Nanobody design against PilZ

The target was the bacterial pilus assembly protein PilZ: MAEKRNINRYRKRLQLRFGENGPAHMAFTEDISESGLFIRTSRVYPPNTNLEIELLSIEDDELVNMKGVVMWAKAVPSALLRTAKKSGMGVKITNITSGEECYNKLLD

The starting binder was this nanobody, numbered sequentially along its chain: QVQLVESGGGLVQPGGSLRLSCAASRSILGFSYYGWYRQAPGKERESVASHVVGLGTFYADSVKGRFTISRDNAKNTVYLQMNSLKPEDTAVYYCTTFDEDEDEPSWGQGTQVTVSS

Predicted complex (target, then binder):
Amino acid sequence: MAEKRNINRYRKRLQLRFGENGPAHMAFTEDISESGLFIRTSRVYPPNTNLEIELLSIEDDELVNMKGVVMWAKAVPSALLRTAKKSGMGVKITNITSGEECYNKLLD
Amino acid sequence: QVQLVESGGGLVQPGGSLRLSCAASRSILGFSYYGWYRQAPGKERESVASHVVGLGTFYADSVKGRFTISRDNAKNTVYLQMNSLKPEDTAVYYCTTFDEDEDEPSWGQGTQVTVSS
């Protein structure tokens, strides 16, 4: 069922850090929504991986801290990255631990 | 966008087996990801099995050792072999995939699997 495909998605390229055991790896979003985000990165985790995320709100110059779970992943082999192939992860937000109001302002 | 059609669901007794098929509308040789998800009534969709090219094959803990994901490139089809089925495996099963040129996955319409005596 594709009900989550009807959630508004906003194309915003926002800097973030993410990781399994702390937000150690830097990347950018491709889009965000009230329930999820797409992280553009060559460092992908398999589906069902729990992530810690620090998202930079440029507008407020503040961090949004959240937890998420990888819903799907796309890994492009290193030999193909030069062909404009795109790696990344669709992440469902499971909890916003701080900065929720800042995140909500970004959804417009 | 690739079109996906699942089939092979049905009613089966506990301990039984089913093989789900997911036919793609074009060649699957360029796919960077393929997976099976399921959604039981009143529950969120969860990943059951996936293959991420360049990373490997992954299964939910609840199905490890019982389910096997595979594909047949000549038939442009992805499979989920489900053995030792349990009532808790009852759900609508969806396949998903995308090739390296797509920014989001394609999903099928789903196929119902019911495990009941």

All structures and outcomes here are unverified predictions from a structural model, not measurements.

The first mutant combined D101G and P105R in the binder's CDR3, and when checked in silico it looked like a downgrade. Neither it nor the starting design could be placed reliably on the target, so no contact explained the result. The starting design remained the current lead.

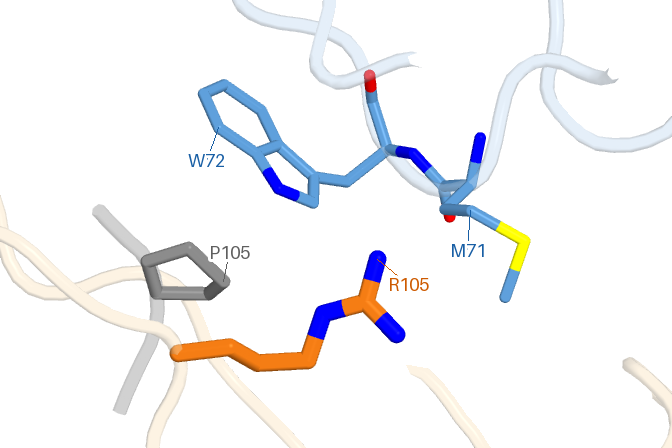
P105R near target M71 and W72, with the old side chain in gray, the new one in orange and the target's residues in blue. These views use one predicted model apiece and draw its polar contacts as dashes; the text goes by what most predictions agree on, which may be fewer bonds.

Once D101A was made on its own, the predicted interaction with the target was about the same as in the current lead. The binding position stayed uncertain, but the acidic side chain at this CDR3 site appeared dispensable. The change was not kept.

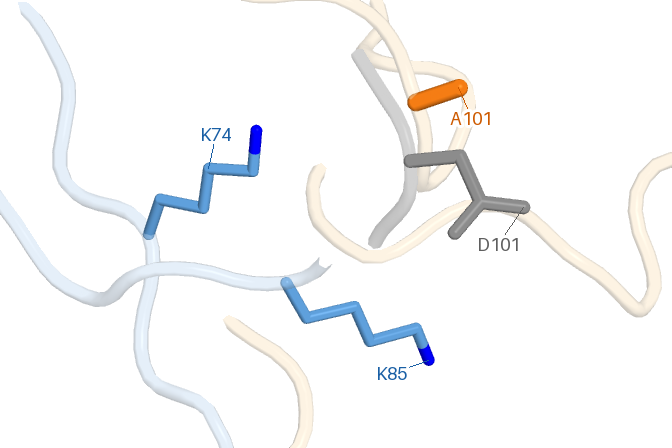
D101A with target K74 and K85.

The binder was next changed by L55F in CDR2 and D99G in CDR3, and what followed in the model was impaired binding. One change added an aromatic ring, while the other removed a charge and gave the backbone more freedom. With no dependable model of the complex, neither could be singled out, and both were dropped.

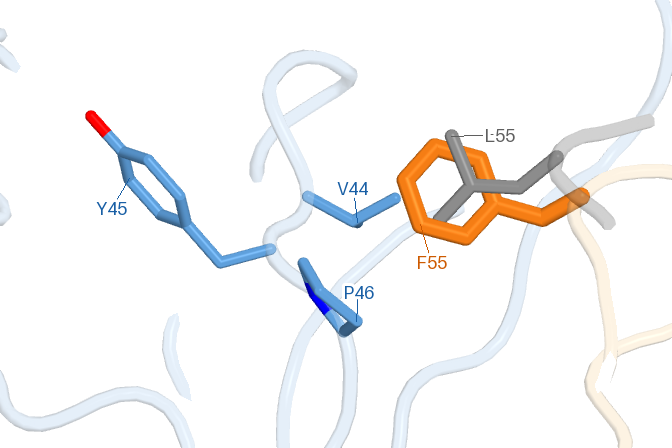
L55F with target V44, Y45 and P46.

Modeling suggested that, upon Y33K in CDR1, the binder lost affinity for the target. A long, positively charged side chain was apparently a poor substitute for the aromatic ring, although the placement was too uncertain to say why. The binder kept Y33.

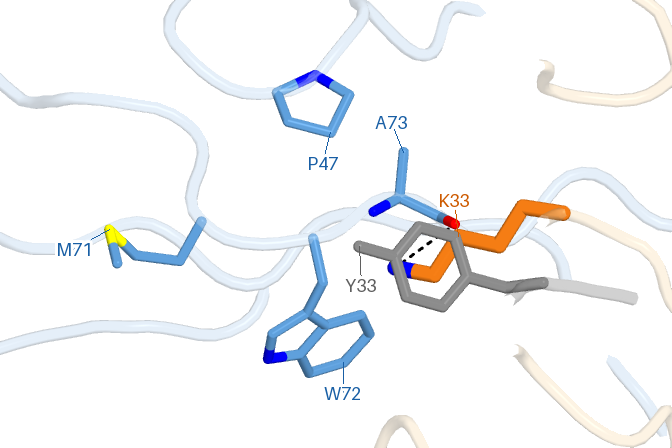
Y33K with target P47, M71, W72 and A73.

Relative to the current lead, D99E with D101E seemed to leave predicted complex formation unaffected. Both CDR3 changes preserved the negative charge and extended its reach by a methylene group. The binder still found no clear position on the target, and the pair was set aside.

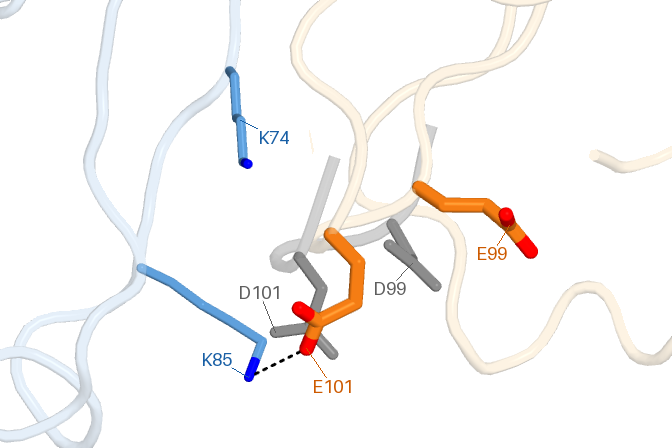
D99E and D101E with target K74 and K85.

S32R in CDR1 together with F58Y in CDR2 was expected to lower affinity for the target. The mutant gained a bulky positive side chain and a ring hydroxyl, but there were no trustworthy contacts from which to judge either. Neither was carried forward.

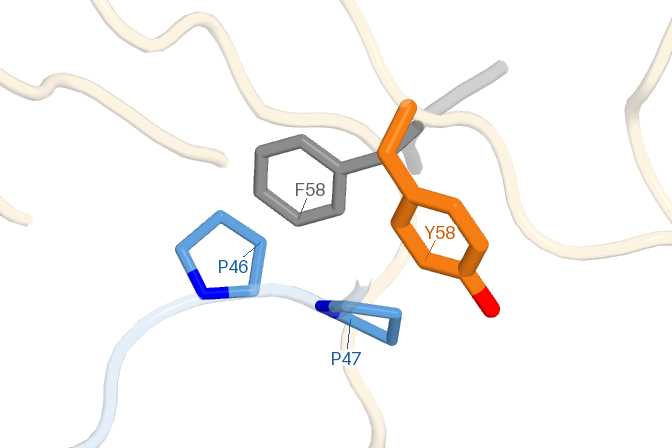
F58Y with target P46 and P47.

Checked in silico, S50G in CDR2 with E102L in CDR3 looked like a wash. Removing a small polar side chain and trading an acid for a hydrophobic residue left the binding arrangement unresolved. The current lead stayed as it was.

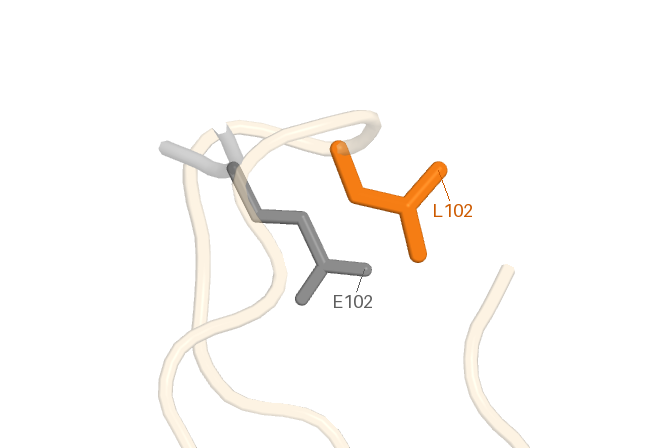
E102L, with the old binder laid onto the new pose and no target residue close enough to be drawn.

Once V52F was made in CDR2, the modeled interaction with the target was undermined. The ring may have been too large for this site, but that was an inference from size alone, since neither version docked convincingly. The change was discarded.

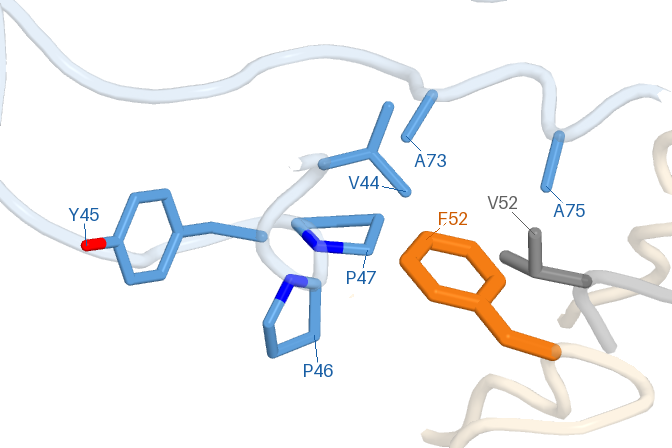
V52F with target V44, Y45, P46, P47, A73 and A75.

The neighboring CDR2 position was changed by V53L, with no net effect on predicted binding. A somewhat longer aliphatic side chain seemed to be tolerated, though the complex remained poorly defined. The starting design was still the current lead.

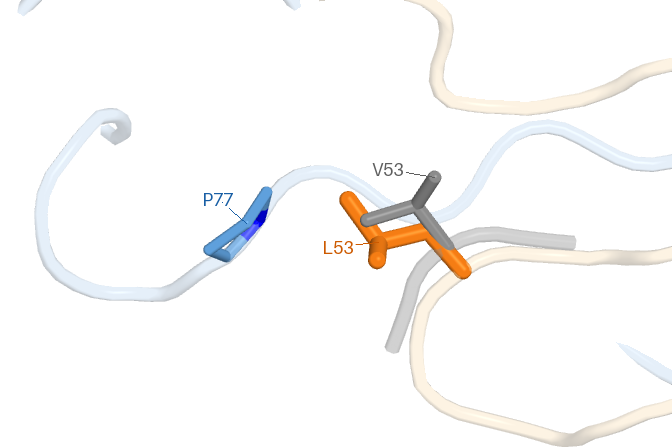
V53L with target P77.

Modeling suggested that, upon E104K in CDR3, the binder gained affinity for the target. It could now be placed on PilZ, yet the new K104 made no consistent contact there, so direct interactions did not explain the gain. Reversing a charge in this very acidic loop may have altered its shape or its overall electrostatic fit. This mutant became the current lead.

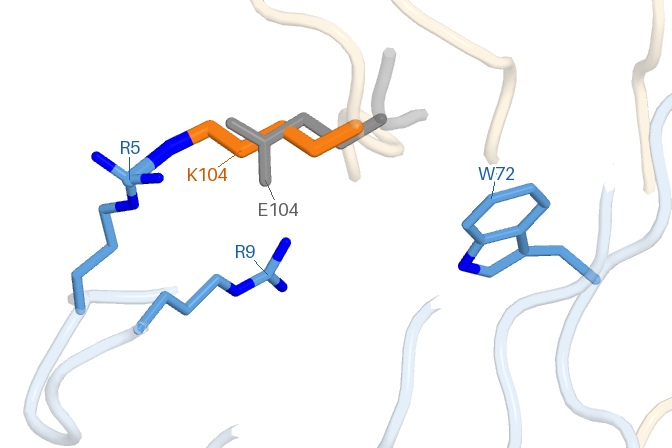
E104K with target R5, R9 and W72.

Relative to the current lead, Y33N in CDR1 with V52I in CDR2 seemed to favor complex formation in the model. The binder's Y33 had rested against target W72, whereas the smaller N33 only grazed target A73, K74 and A75. The binder's V52 had sat on target A73, while I52 lay against target P46 and P47. Elsewhere, the binder's E100 gained a salt bridge to target K85.

Proline rings offer a nonpolar surface that plausibly suited isoleucine, which adds reach without the bulk of the phenylalanine tried earlier. The credit could not be divided between the two changes, and both joined E104K in the current lead.

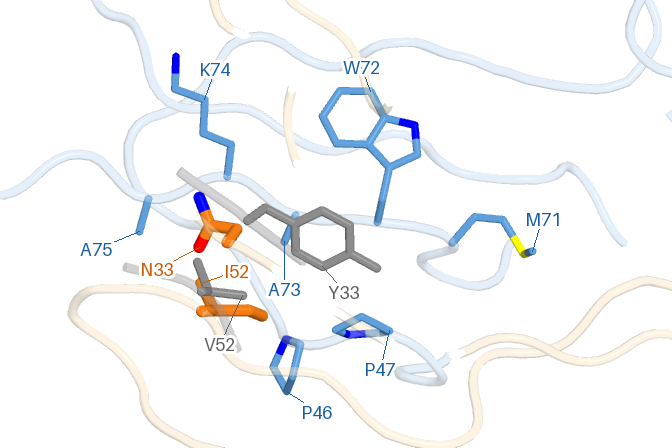
Y33N and V52I with target P46, P47, M71, W72, A73, K74 and A75.

P105T in the binder's CDR3 was expected to lower affinity sharply. P105 had packed against target W72, and with threonine in its place the binder no longer had a reliable position. Proline both stacks well on aromatic rings and restrains the backbone, and either role may have mattered. This agreed with the earlier decline of the mutant containing P105R, and the proline stayed.

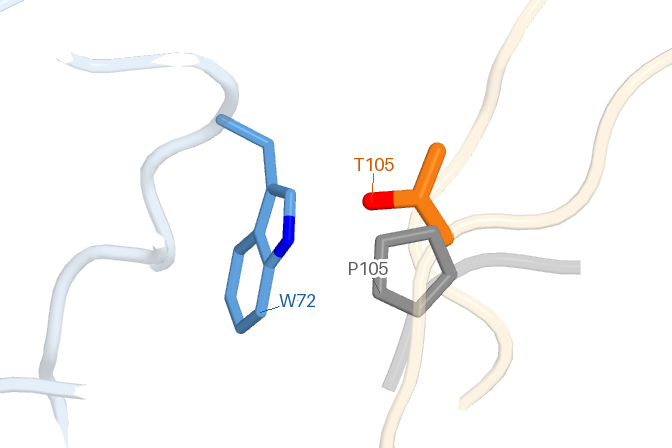
P105T with target W72.

Checked in silico, S50R with I52S in CDR2 looked like a major downgrade. In the current lead, S50 lightly brushed target P47 and I52 covered target P46 and P47, but the mutant could not be docked with any certainty. A large charged residue beside a small polar one was probably a poor match for the nonpolar prolines. Their separate effects were unknown, and neither was kept.

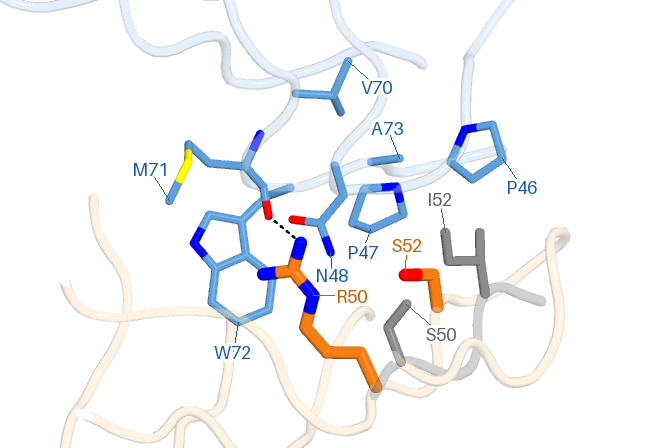
S50R and I52S with target P46, P47, N48, V70, M71, W72 and A73.

Once F58M was made in CDR2, the predicted interaction was weakened. M58 still lay against target P46, as F58 had, but the binder's I52 lost its own contact with that proline. The flat, rigid ring may therefore have organized the local packing in a way that flexible methionine could not. The current lead retained F58.

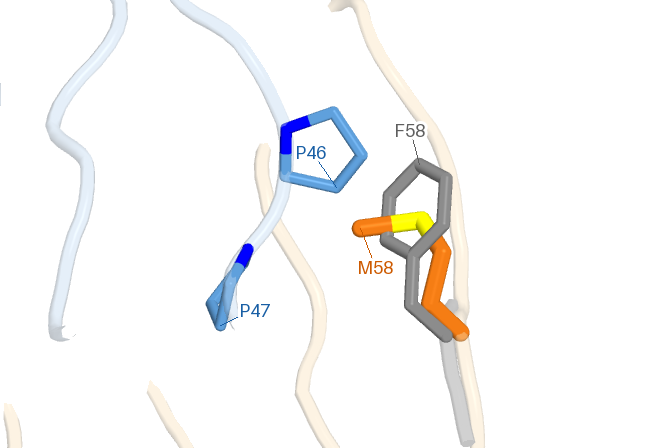
F58M with target P46 and P47.

The binder was then changed by S50F in CDR2 and D103R in CDR3, and what followed was a severe impairment of computed binding. Where S50 had only skimmed target P47, F50 pressed against target P47 and W72. The binder's D103 had formed a salt bridge with target R40 while lying near the like-charged target E30. R103 reversed this, packing and pairing with E30 but bringing a positive charge close to R40. The bridge from binder E100 to target K85 also disappeared.

New contacts thus did not guarantee a better design. Crowding at binder position 50, the lost pairing with target R40, or both could have been responsible, and the mutant was dropped.

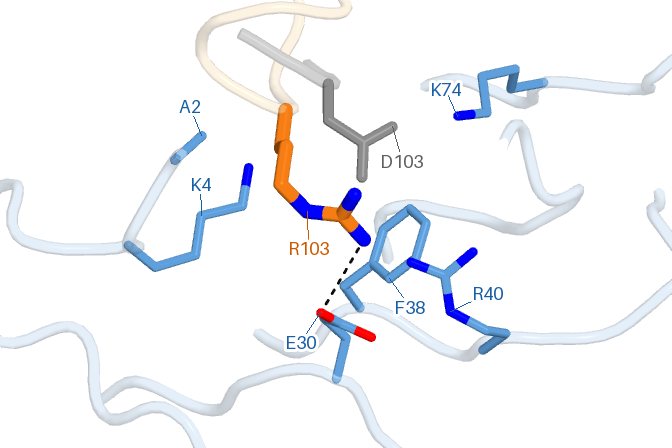
D103R with target A2, K4, E30, F38, R40 and K74.

Modeling suggested that, upon F58Y in CDR2 and F98Y in CDR3, the binder lost affinity. The contacts did not account for this: binder residue 58 still met target P46, and binder residue 98 still met target W72 and K74. A hydroxyl can be costly to bury without a hydrogen-bonding partner, which might have applied at either site. Both phenylalanines were retained.

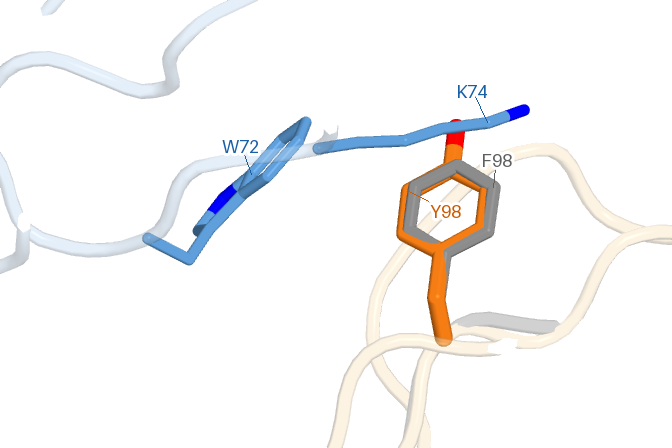
F98Y with target W72 and K74.

Relative to the current lead, E100D with D101A in CDR3 seemed to favor predicted complex formation. The binder's E100 had formed salt bridges with target K74 and K85. The shorter D100 instead hydrogen-bonded through its backbone to target K74 and packed against target P77. The binder's D101 had lacked a stable partner, and A101 made only glancing contact with target K74 and K85.

The binder also shifted on the target. Its N33 now packed against target K74 and hydrogen-bonded to the backbone of target A75, and its framework residue S47 settled against target P47. A closer overall fit may have outweighed the lost salt bridges. D101A alone had been neutral, but in the starting design, so that did not establish which change mattered here. Both were carried into the current lead.

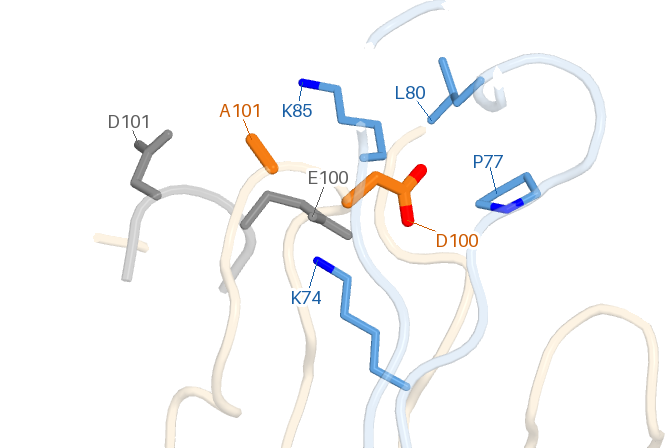
E100D and D101A with target K74, P77, L80 and K85, with the old binder laid onto the new pose.

S50D with F58A in CDR2 was expected to reduce affinity greatly. The binder's S50 had been in contact with target P47 and its F58 with target P46, and the mutant lost any well-defined placement. Putting a charge beside one proline while stripping the ring from the other probably spoiled this nonpolar patch, though the two effects were not separated. The current lead was unchanged.

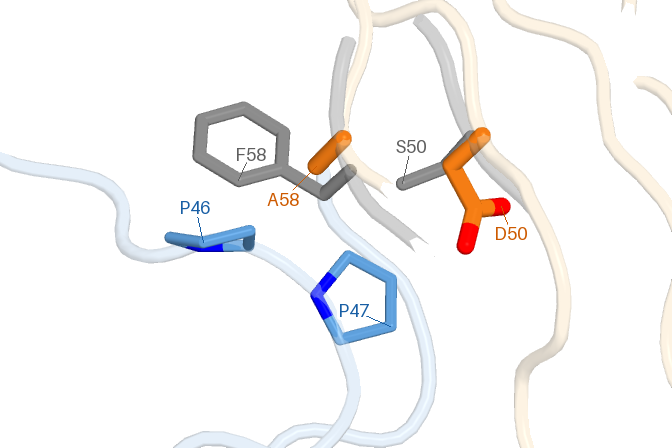
S50D and F58A with target P46 and P47.

Checked in silico, F98Y with D103R in CDR3 looked like a steep downgrade. The binder's F98 had lain across target W72, A73 and K74, and Y98 no longer met A73. The binder's D103 had packed on target F38 and paired with target R40. R103 instead formed salt bridges with target E30 and D31, packing against E30 and the like-charged target R11.

The binder moved, and although its D100 gained a salt bridge to target K74, several contacts were lost. These were the hydrogen bond from binder N33 to the backbone of target A75, the packing of binder V53 on A75, and the backbone hydrogen bond from binder E102 to target K74. Both changes had appeared in earlier losing pairs, but neither was tested alone, so the blame stayed unassigned. The mutant was not kept.

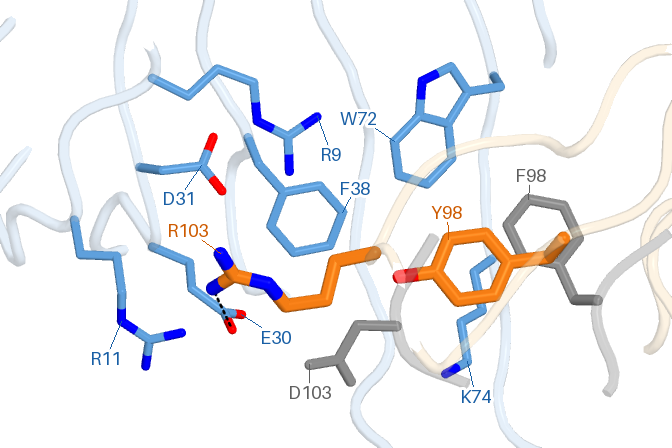
F98Y and D103R with target R9, R11, E30, D31, F38, W72 and K74.

The best design overall carried Y33N, V52I, E100D, D101A and E104K. It was predicted to bind far better than the starting nanobody, although its modeled interface was only moderately certain.

Its sequence was: QVQLVESGGGLVQPGGSLRLSCAASRSILGFSNYGWYRQAPGKERESVASHIVGLGTFYADSVKGRFTISRDNAKNTVYLQMNSLKPEDTAVYYCTTFDDAEDKPSWGQGTQVTVSS

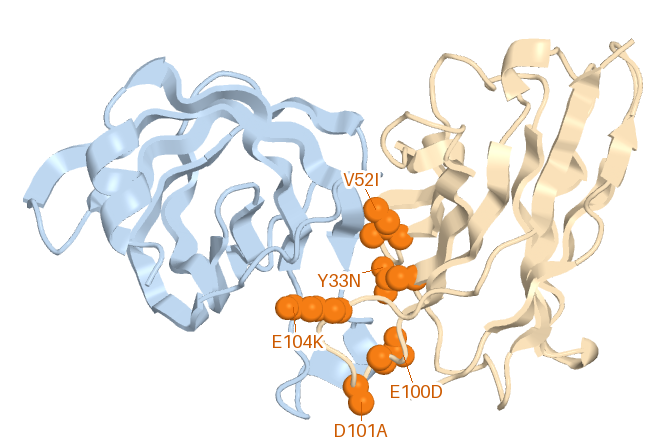
The whole final complex, with the target in pale blue, the binder in pale orange and the side chains that differ from the start as orange spheres.

Taken together, the predictions favored a binder that covered the target strand from M71 to K74 and the loop after it. Binder F98 and P105 packed on target W72, and the proline had the clearest support from a single change. Binder D99, D100 and E102 used their backbones to hydrogen-bond with target K74, while the compact, polar N33 reached the backbone of target A75. Binder V53 lay on target A75 and P77, and framework Y37 hydrogen-bonded to the backbone of target M71.

At target P46 and P47, the predictions favored closely fitted side chains on the binder: a small, uncharged residue at 50, a branched aliphatic one at 52 and phenylalanine at 58, with L55 on nearby target V44. Around target F38, they favored an acid at binder 103 facing target R40 and a lysine at binder 104. In the final model, that lysine paired with target D31 and packed on target F38 and W72, despite lying near target R9. Framework E44 added a salt bridge to target K92.

The single changes that the predictions disfavored in the binder were lysine at 33, phenylalanine at 52, methionine at 58 and threonine at 105. With less certainty, because they were tried only in pairs, the predictions also argued against bulk or charge at 50, serine at 52, alanine at 58, tyrosine at 58 or 98, and arginine at 103.